# Design review: a minibinder for a LarC family protein

The target was a bacterial LarC family nickel insertion protein.

Target sequence: MAGLLRMARLSDEEVDRLLGAILPELTGTLRLTKRKVNQVTGWTATVTLPEEHQHRTLRDICTVVSQSGLTDQAKQLATDAFTLLARAEAVVHDKNPEKVHFHEVGALDSILDICLAAKLFTRLAPGRFVVSPLPLADGYVTCAHGVLPVPAPAVLELLEGISVCRFPGNGETITPTAIALLHAFGAVFGGWPDMHVERQALVYGSHDFPNAPNGAIFAFGTAR

Starting binder: MEKYIHVFFIFALYLTKDDDGNDVYVFYSNGKKYILPADDDDDDPDKLAKRLIKVIQREQRRRR

Folding the sequences together gives this model.
């Protein structure tokens, strides 16, 4: 979410107010910082959240979103993203999306990511959201639970309508949350649009790859 | 006027040297390799992004 934050030009105080509007405990948990990877500096979002042992259902998440101080449009986008995630998880683990417990994405970090992204997107109010093909790796990743396939099964469930390209490294390049947001925001895939660029930023994701960092360029502007 | 957000994914962005010993950035996107001269003032990610965009747009025009 560092890219949307740079496009929105918000102060730290404004970001804290948006986080507090989502949930009071999110206030002060996110800062936009610089990170250097392979001698190249980019923006990243540094998030510090309290430990949480609670696993939420889609219904729990929708209650949090409904009771938030977000606008109706931002609430709808966030709900759409969580609904897509619940459906993907239900296919992988359960058959009923409304009863699925979010094991990885039902925590405070996913609520922060999706709700803040939805608020920033509606604040920027683009008529068009254009995204280059997503770099996807295939193969396996080693983690504390053993060797797991990449892309993750939930990512595979969300890939319909997503343009992808080969990533020659190993490891997970795209999260289920990121794909759900692209769908909810109505991303169109293509090359660089015919636009006048007003703002731009180089950003890094939270995931580091050996010898091959994964980054993105965000640009905001107008047609023509 | 219609507003756009564009996200352009890149990987393997790094600083290295060309055959003549000059500092260059190298990165990859969608199966294409991009190279541009490094500037010592590229510690600002927004300024670097502007330079990267120009290289990407130039390459996109050449493909048309």

All structures here were predicted, and binding outcomes were inferred from them rather than measured.

## The binder's N-terminus and first strand

Step 1 combined E2N, D43S and Q57L. Binder E2 lay against target G127 and R128, D43 grazed target K34, K36 and T41, and Q57 touched target W192. Predicted binding held about steady, and the starting sequence remained the working design. N2 kept only a backbone hydrogen bond to target A223, while L57 still met W192, suggesting tolerant positions.

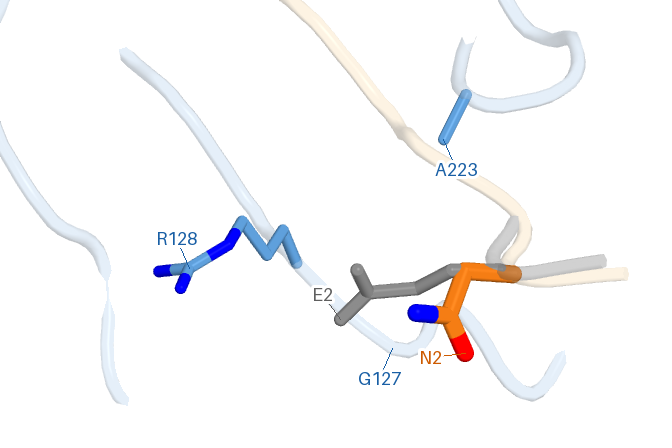
E2N beside target G127, R128 and A223, with the old side chain gray, the new one orange and target residues blue. These views use one predicted model apiece and draw its polar contacts as dashes; a bond that most other predictions lack is treated as absent in the text.

Step 2 tried F8Y, F9L and P45I. Binder F8 touched target S132 and W192, F9 sat among target V131, L134, P135 and A216, and P45 met target K34 and T41 through W43. With these mutations, modelled binding appeared greatly diminished. Y8 and I45 kept their partners, but L9 lost V131 and A216, perhaps underfilling that hydrophobic pocket.

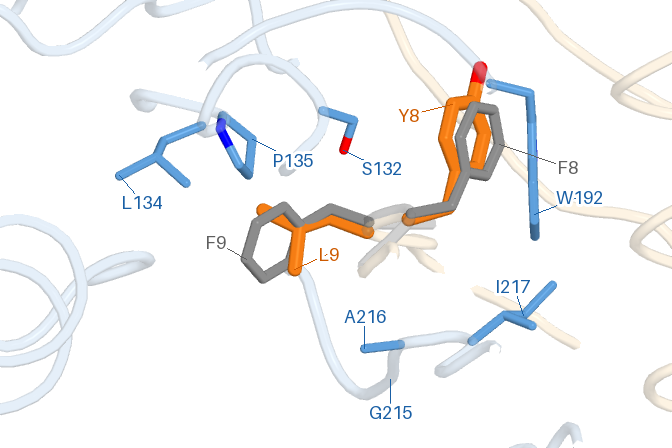
F9L and F8Y near target L134, P135, W192 and A216.

Step 3 introduced I5L, V7I and Q60E. Binder I5 and V7 faced a hydrophobic surface around target F129, and Q60 touched target G191 and W192. So mutated, the binder was predicted to bind more strongly and became the working design. L5 lost target L124, I7 reached target P210, and E60 retained a hydrogen bond to the W192 backbone. Better hydrophobic fit is plausible, though no mutation was isolated.

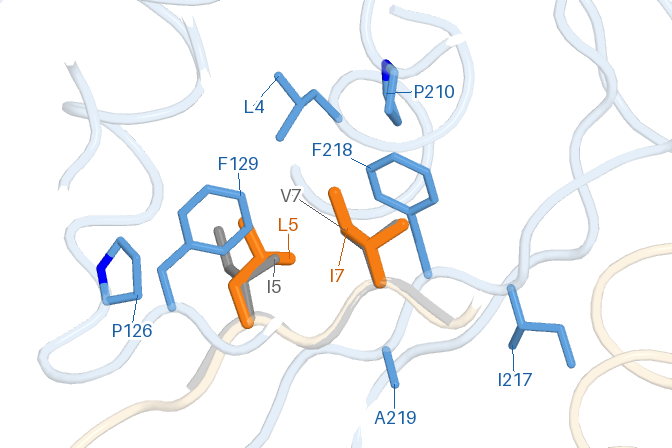
I5L and V7I near target P126, F129, P210 and F218.

Step 4 paired H6K with F8M. Both binder rings touched target W192, and H6 hydrogen-bonded to the backbone of target V130. Computed binding stayed roughly level, leaving the working design unchanged. K6 bonded to the backbone of target G190 instead, and both replacements touched W192, so long flexible chains may substitute here.

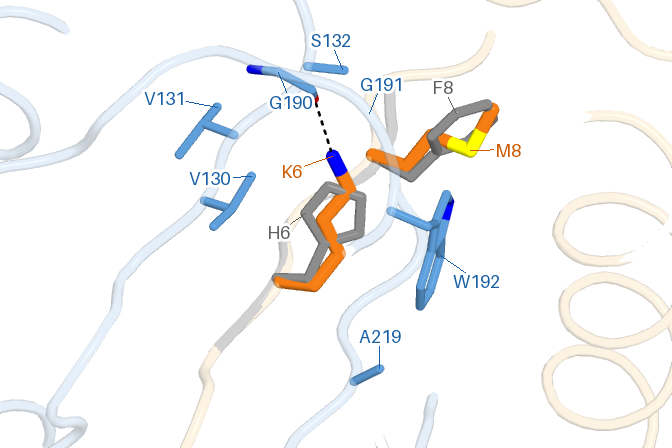
H6K and F8M beside target V130, G190 and W192.

## Where the binder's strand and helix meet the target

Step 5 made I10Q, L48A and I53K. Binder I10 and I53 shared target I217, I53 also touched target W192 and Q200, and L48 met target L202. Predicted binding appeared sharply reduced. The binder could not be placed reliably, leaving its new contacts unknown. Removing so much hydrophobic surface was a likely cause.

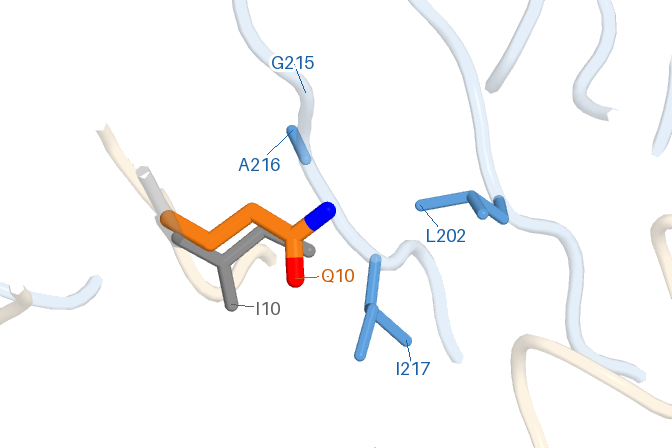
I10Q with target L202, G215, A216 and I217.

Step 6 tested Y4V and I10V. Binder Y4 rested on target R128, P193, M195 and A223, and I10 on target G215 and I217. This variant was expected to bind about as strongly and was not retained. V4 kept its partners, while V10 lost I217. Both preserved their backbone hydrogen bonds, consistent with valine's preference for strands.

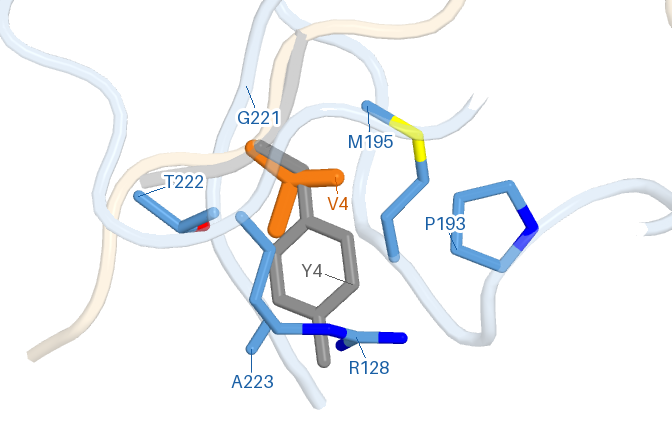
Y4V among target R128, P193, M195 and A223.

Step 7 brought F9E, P45E and R64Y. Binder F9 occupied its pocket, P45 lay against target W43 and its neighbours, and R64 had no stable partner. Predicted binding deteriorated versus the working design. E45 formed a salt bridge with target K34, but E9 lost contacts including target V131 and A216. Placing a charge among nonpolar residues was probably costly.

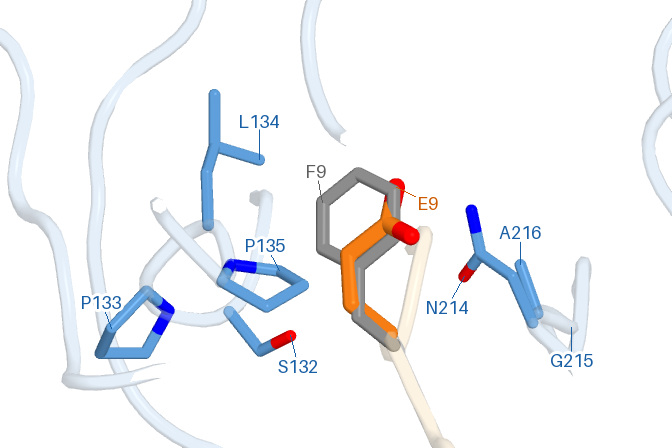
F9E near target S132, L134, P135 and A216.

Step 8 applied I53W and E60D to the helix. Binder I53 touched target W192, Q200 and I217, and E60 bonded to the W192 backbone. In their presence, modelled binding appeared much weaker. W53 exchanged I217 for target V197, and D60 had no lasting contact. Tryptophan may have been too bulky, aspartate too short, or both.

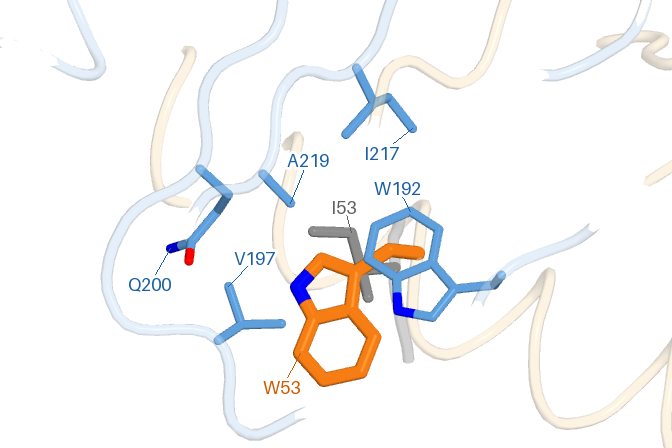
I53W beside target W192, V197, Q200 and I217.

Step 9 combined F9M, at the pocket phenylalanine, with D46F. Binder D46 had a salt bridge to target R6 and a hydrogen bond to target W43. The variant was predicted to bind less strongly. F46 made neither interaction, and M9, like leucine and glutamate, missed target V131 and A216. Either loss could have mattered.

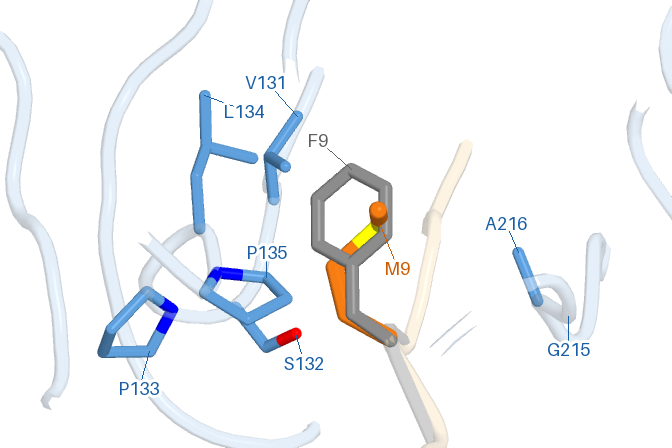
F9M with target V131, L134, P135 and A216.

Step 10 tried H6L and I56E. Both original binder residues touched target W192, with H6 also bonding to target V130. Computed binding fell below the working design's. Both replacements still met W192, but the V130 bond disappeared, as did binder E60's bond to W192. Since lysine was tolerated, position 6 may prefer a hydrogen-bond donor, though E56 could also have repelled E60.

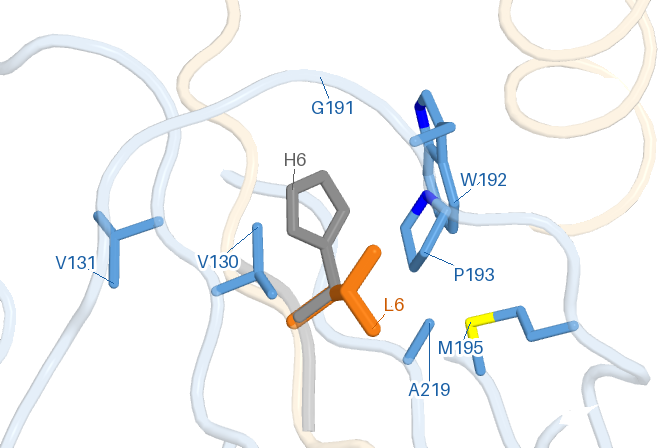
H6L near target V130, W192, P193 and M195.

Step 11 made L5Y, A49V and I53A. Binder L5 lay near target F121 and F129, A49 on target Q200 through L202, and I53 between target W192, Q200 and I217. Modelled binding appeared diminished. Y5 reached target L4 and F218, and V49 gained I217, but A53 retained only W192. A gap under the helix may have outweighed those gains.

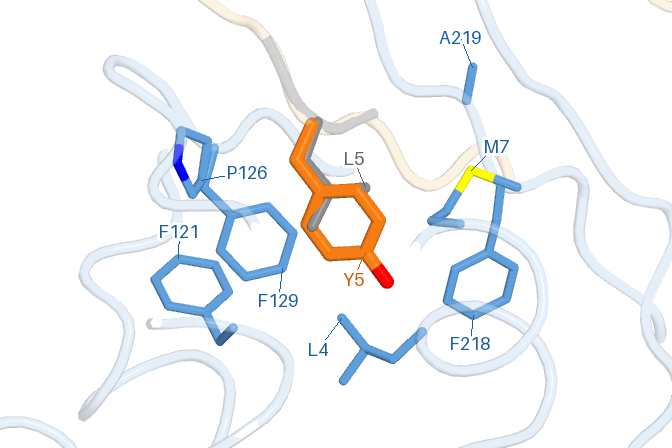
L5Y among target L4, F121, F129 and F218.

## The target's N38 loop and neighbouring strand

Step 12 paired M1Y with Y14T. Binder M1 touched target T222, and Y14 touched target N38. The variant was expected to bind about as well and was set aside. Y1 found no consistent partner, while T14 still met N38, suggesting neither original side chain was essential.

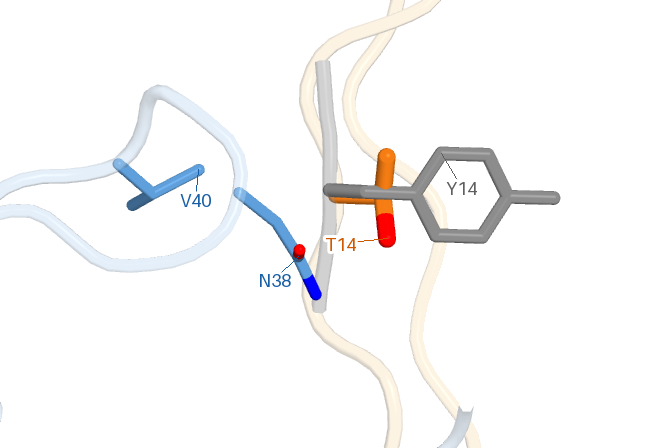
Y14T beside target N38 and V40.

Step 13 introduced Y14V, N30I and P45Y. Binder Y14 met target N38, N30 brushed target P133 and C165, and P45 fitted against target K34 and T41 through W43. Predicted binding deteriorated steeply. V14 kept N38 and I30 settled on P133, but Y45 lost G42 and W43, and the helix lost target L202. Replacing the compact proline may have shifted the helix.

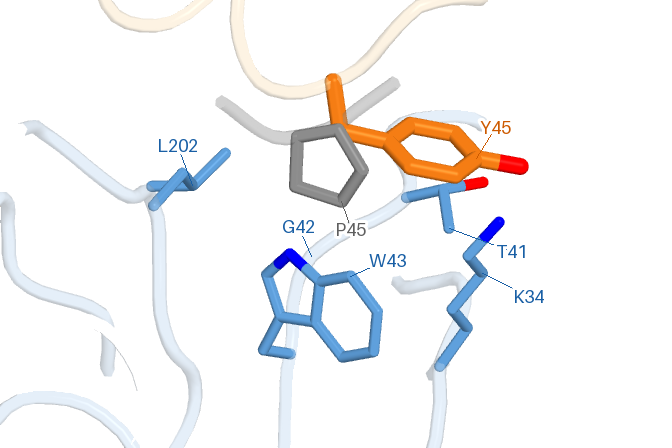
P45Y near target K34, G42, W43 and L202.

## The binder's sheet and its margins

Step 14 tested K3E, D43N and Q57R. Binder K3 made backbone bonds with target G127 and R128, D43 skimmed the area around target K36, and Q57 touched target W192. Modelled binding appeared essentially unaffected, so the working design stood. R57 added a hydrogen bond to the backbone of target M195. E3 preserved the backbone pairing, which may explain why charge reversal was tolerated.

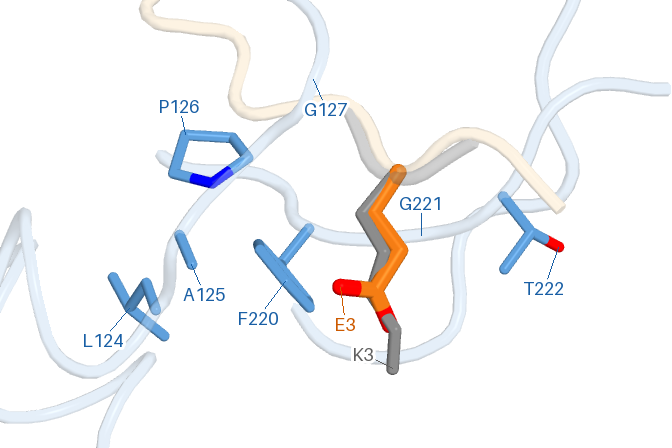
K3E beside target G127, F220 and T222.

Step 15 combined Y4V and Y14K. Binder Y4 lay against target R128, P193, M195 and A223, and Y14 against target N38. This binder was predicted to bind more strongly and became the working design. Both positions kept their partners, so the contacts did not explain the gain. Y4V had brought no benefit alongside I10V, but neither it nor Y14K was tested alone.

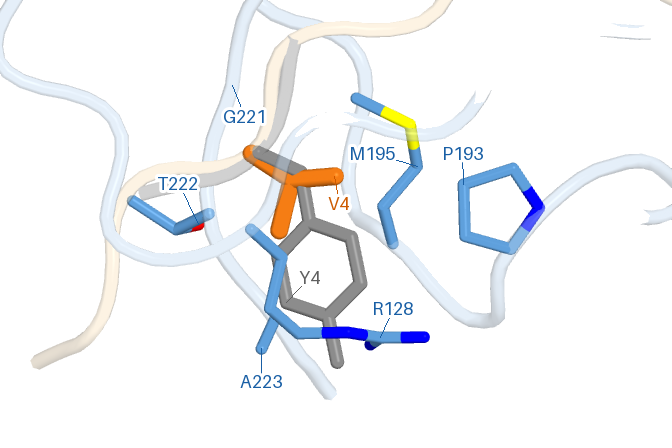
Y4V against target R128, P193, M195 and A223.

Step 16 tried E2D, F8H and L52F. Binder E2 touched target G127 and R128, F8 touched target S132, W192 and I217, and L52 also met I217. Computed binding held roughly steady, and the mutations were not kept. D2 retained its backbone bond to target A223, H8 lost its packing against I217, and F52 kept that contact. A smaller ring apparently sufficed beside W192.

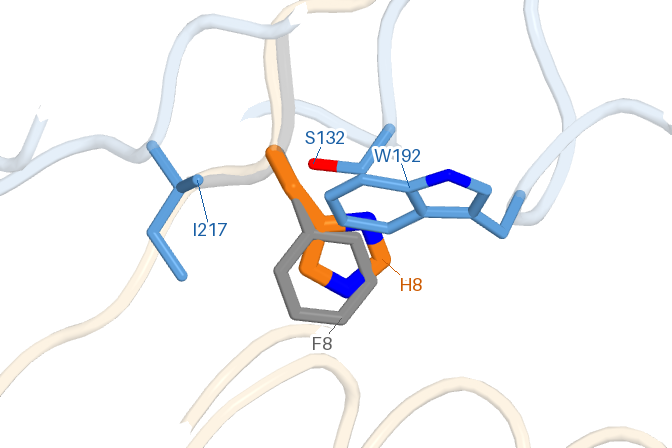
F8H with target S132, W192 and I217.

## The interface as a whole

The best design overall carried I5L, V7I and Q60E from step 3, plus Y4V and Y14K from step 15.

Final binder: MEKVLHIFFIFALKLTKDDDGNDVYVFYSNGKKYILPADDDDDDPDKLAKRLIKVIQREERRRR

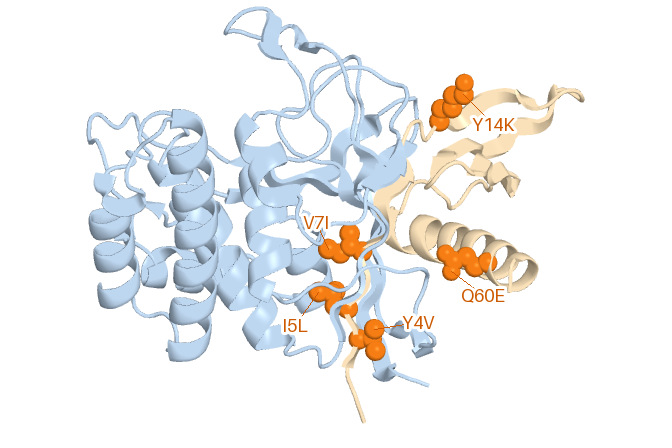
The final complex, with the target pale blue, the binder pale orange and side chains changed from the start as orange spheres.

The predictions favored a binder strand, positions 3 to 10, hydrogen-bonded to the target's backbone on both sides. It did best with aliphatic residues at 5, 7 and 10, a hydrogen-bond donor at 6, and phenylalanine at 9. Binder positions 1 to 3, 8, 43 and 57 appeared tolerant, and valine at 4 was favored together with lysine at 14.

On the binder's helix, the predictions favored proline at 45, aspartate at 46 facing target R6 and W43, leucine at 48, isoleucine at 53 and 56, and glutamate or glutamine at 60 to reach the backbone of target W192. Because mutations came in groups, the cautions are inferences: avoid smaller or charged residues at binder position 9, replacing P45 or D46, resizing I53, shortening E60, and putting charge in place of the hydrophobic residues that cover target W192 and I217.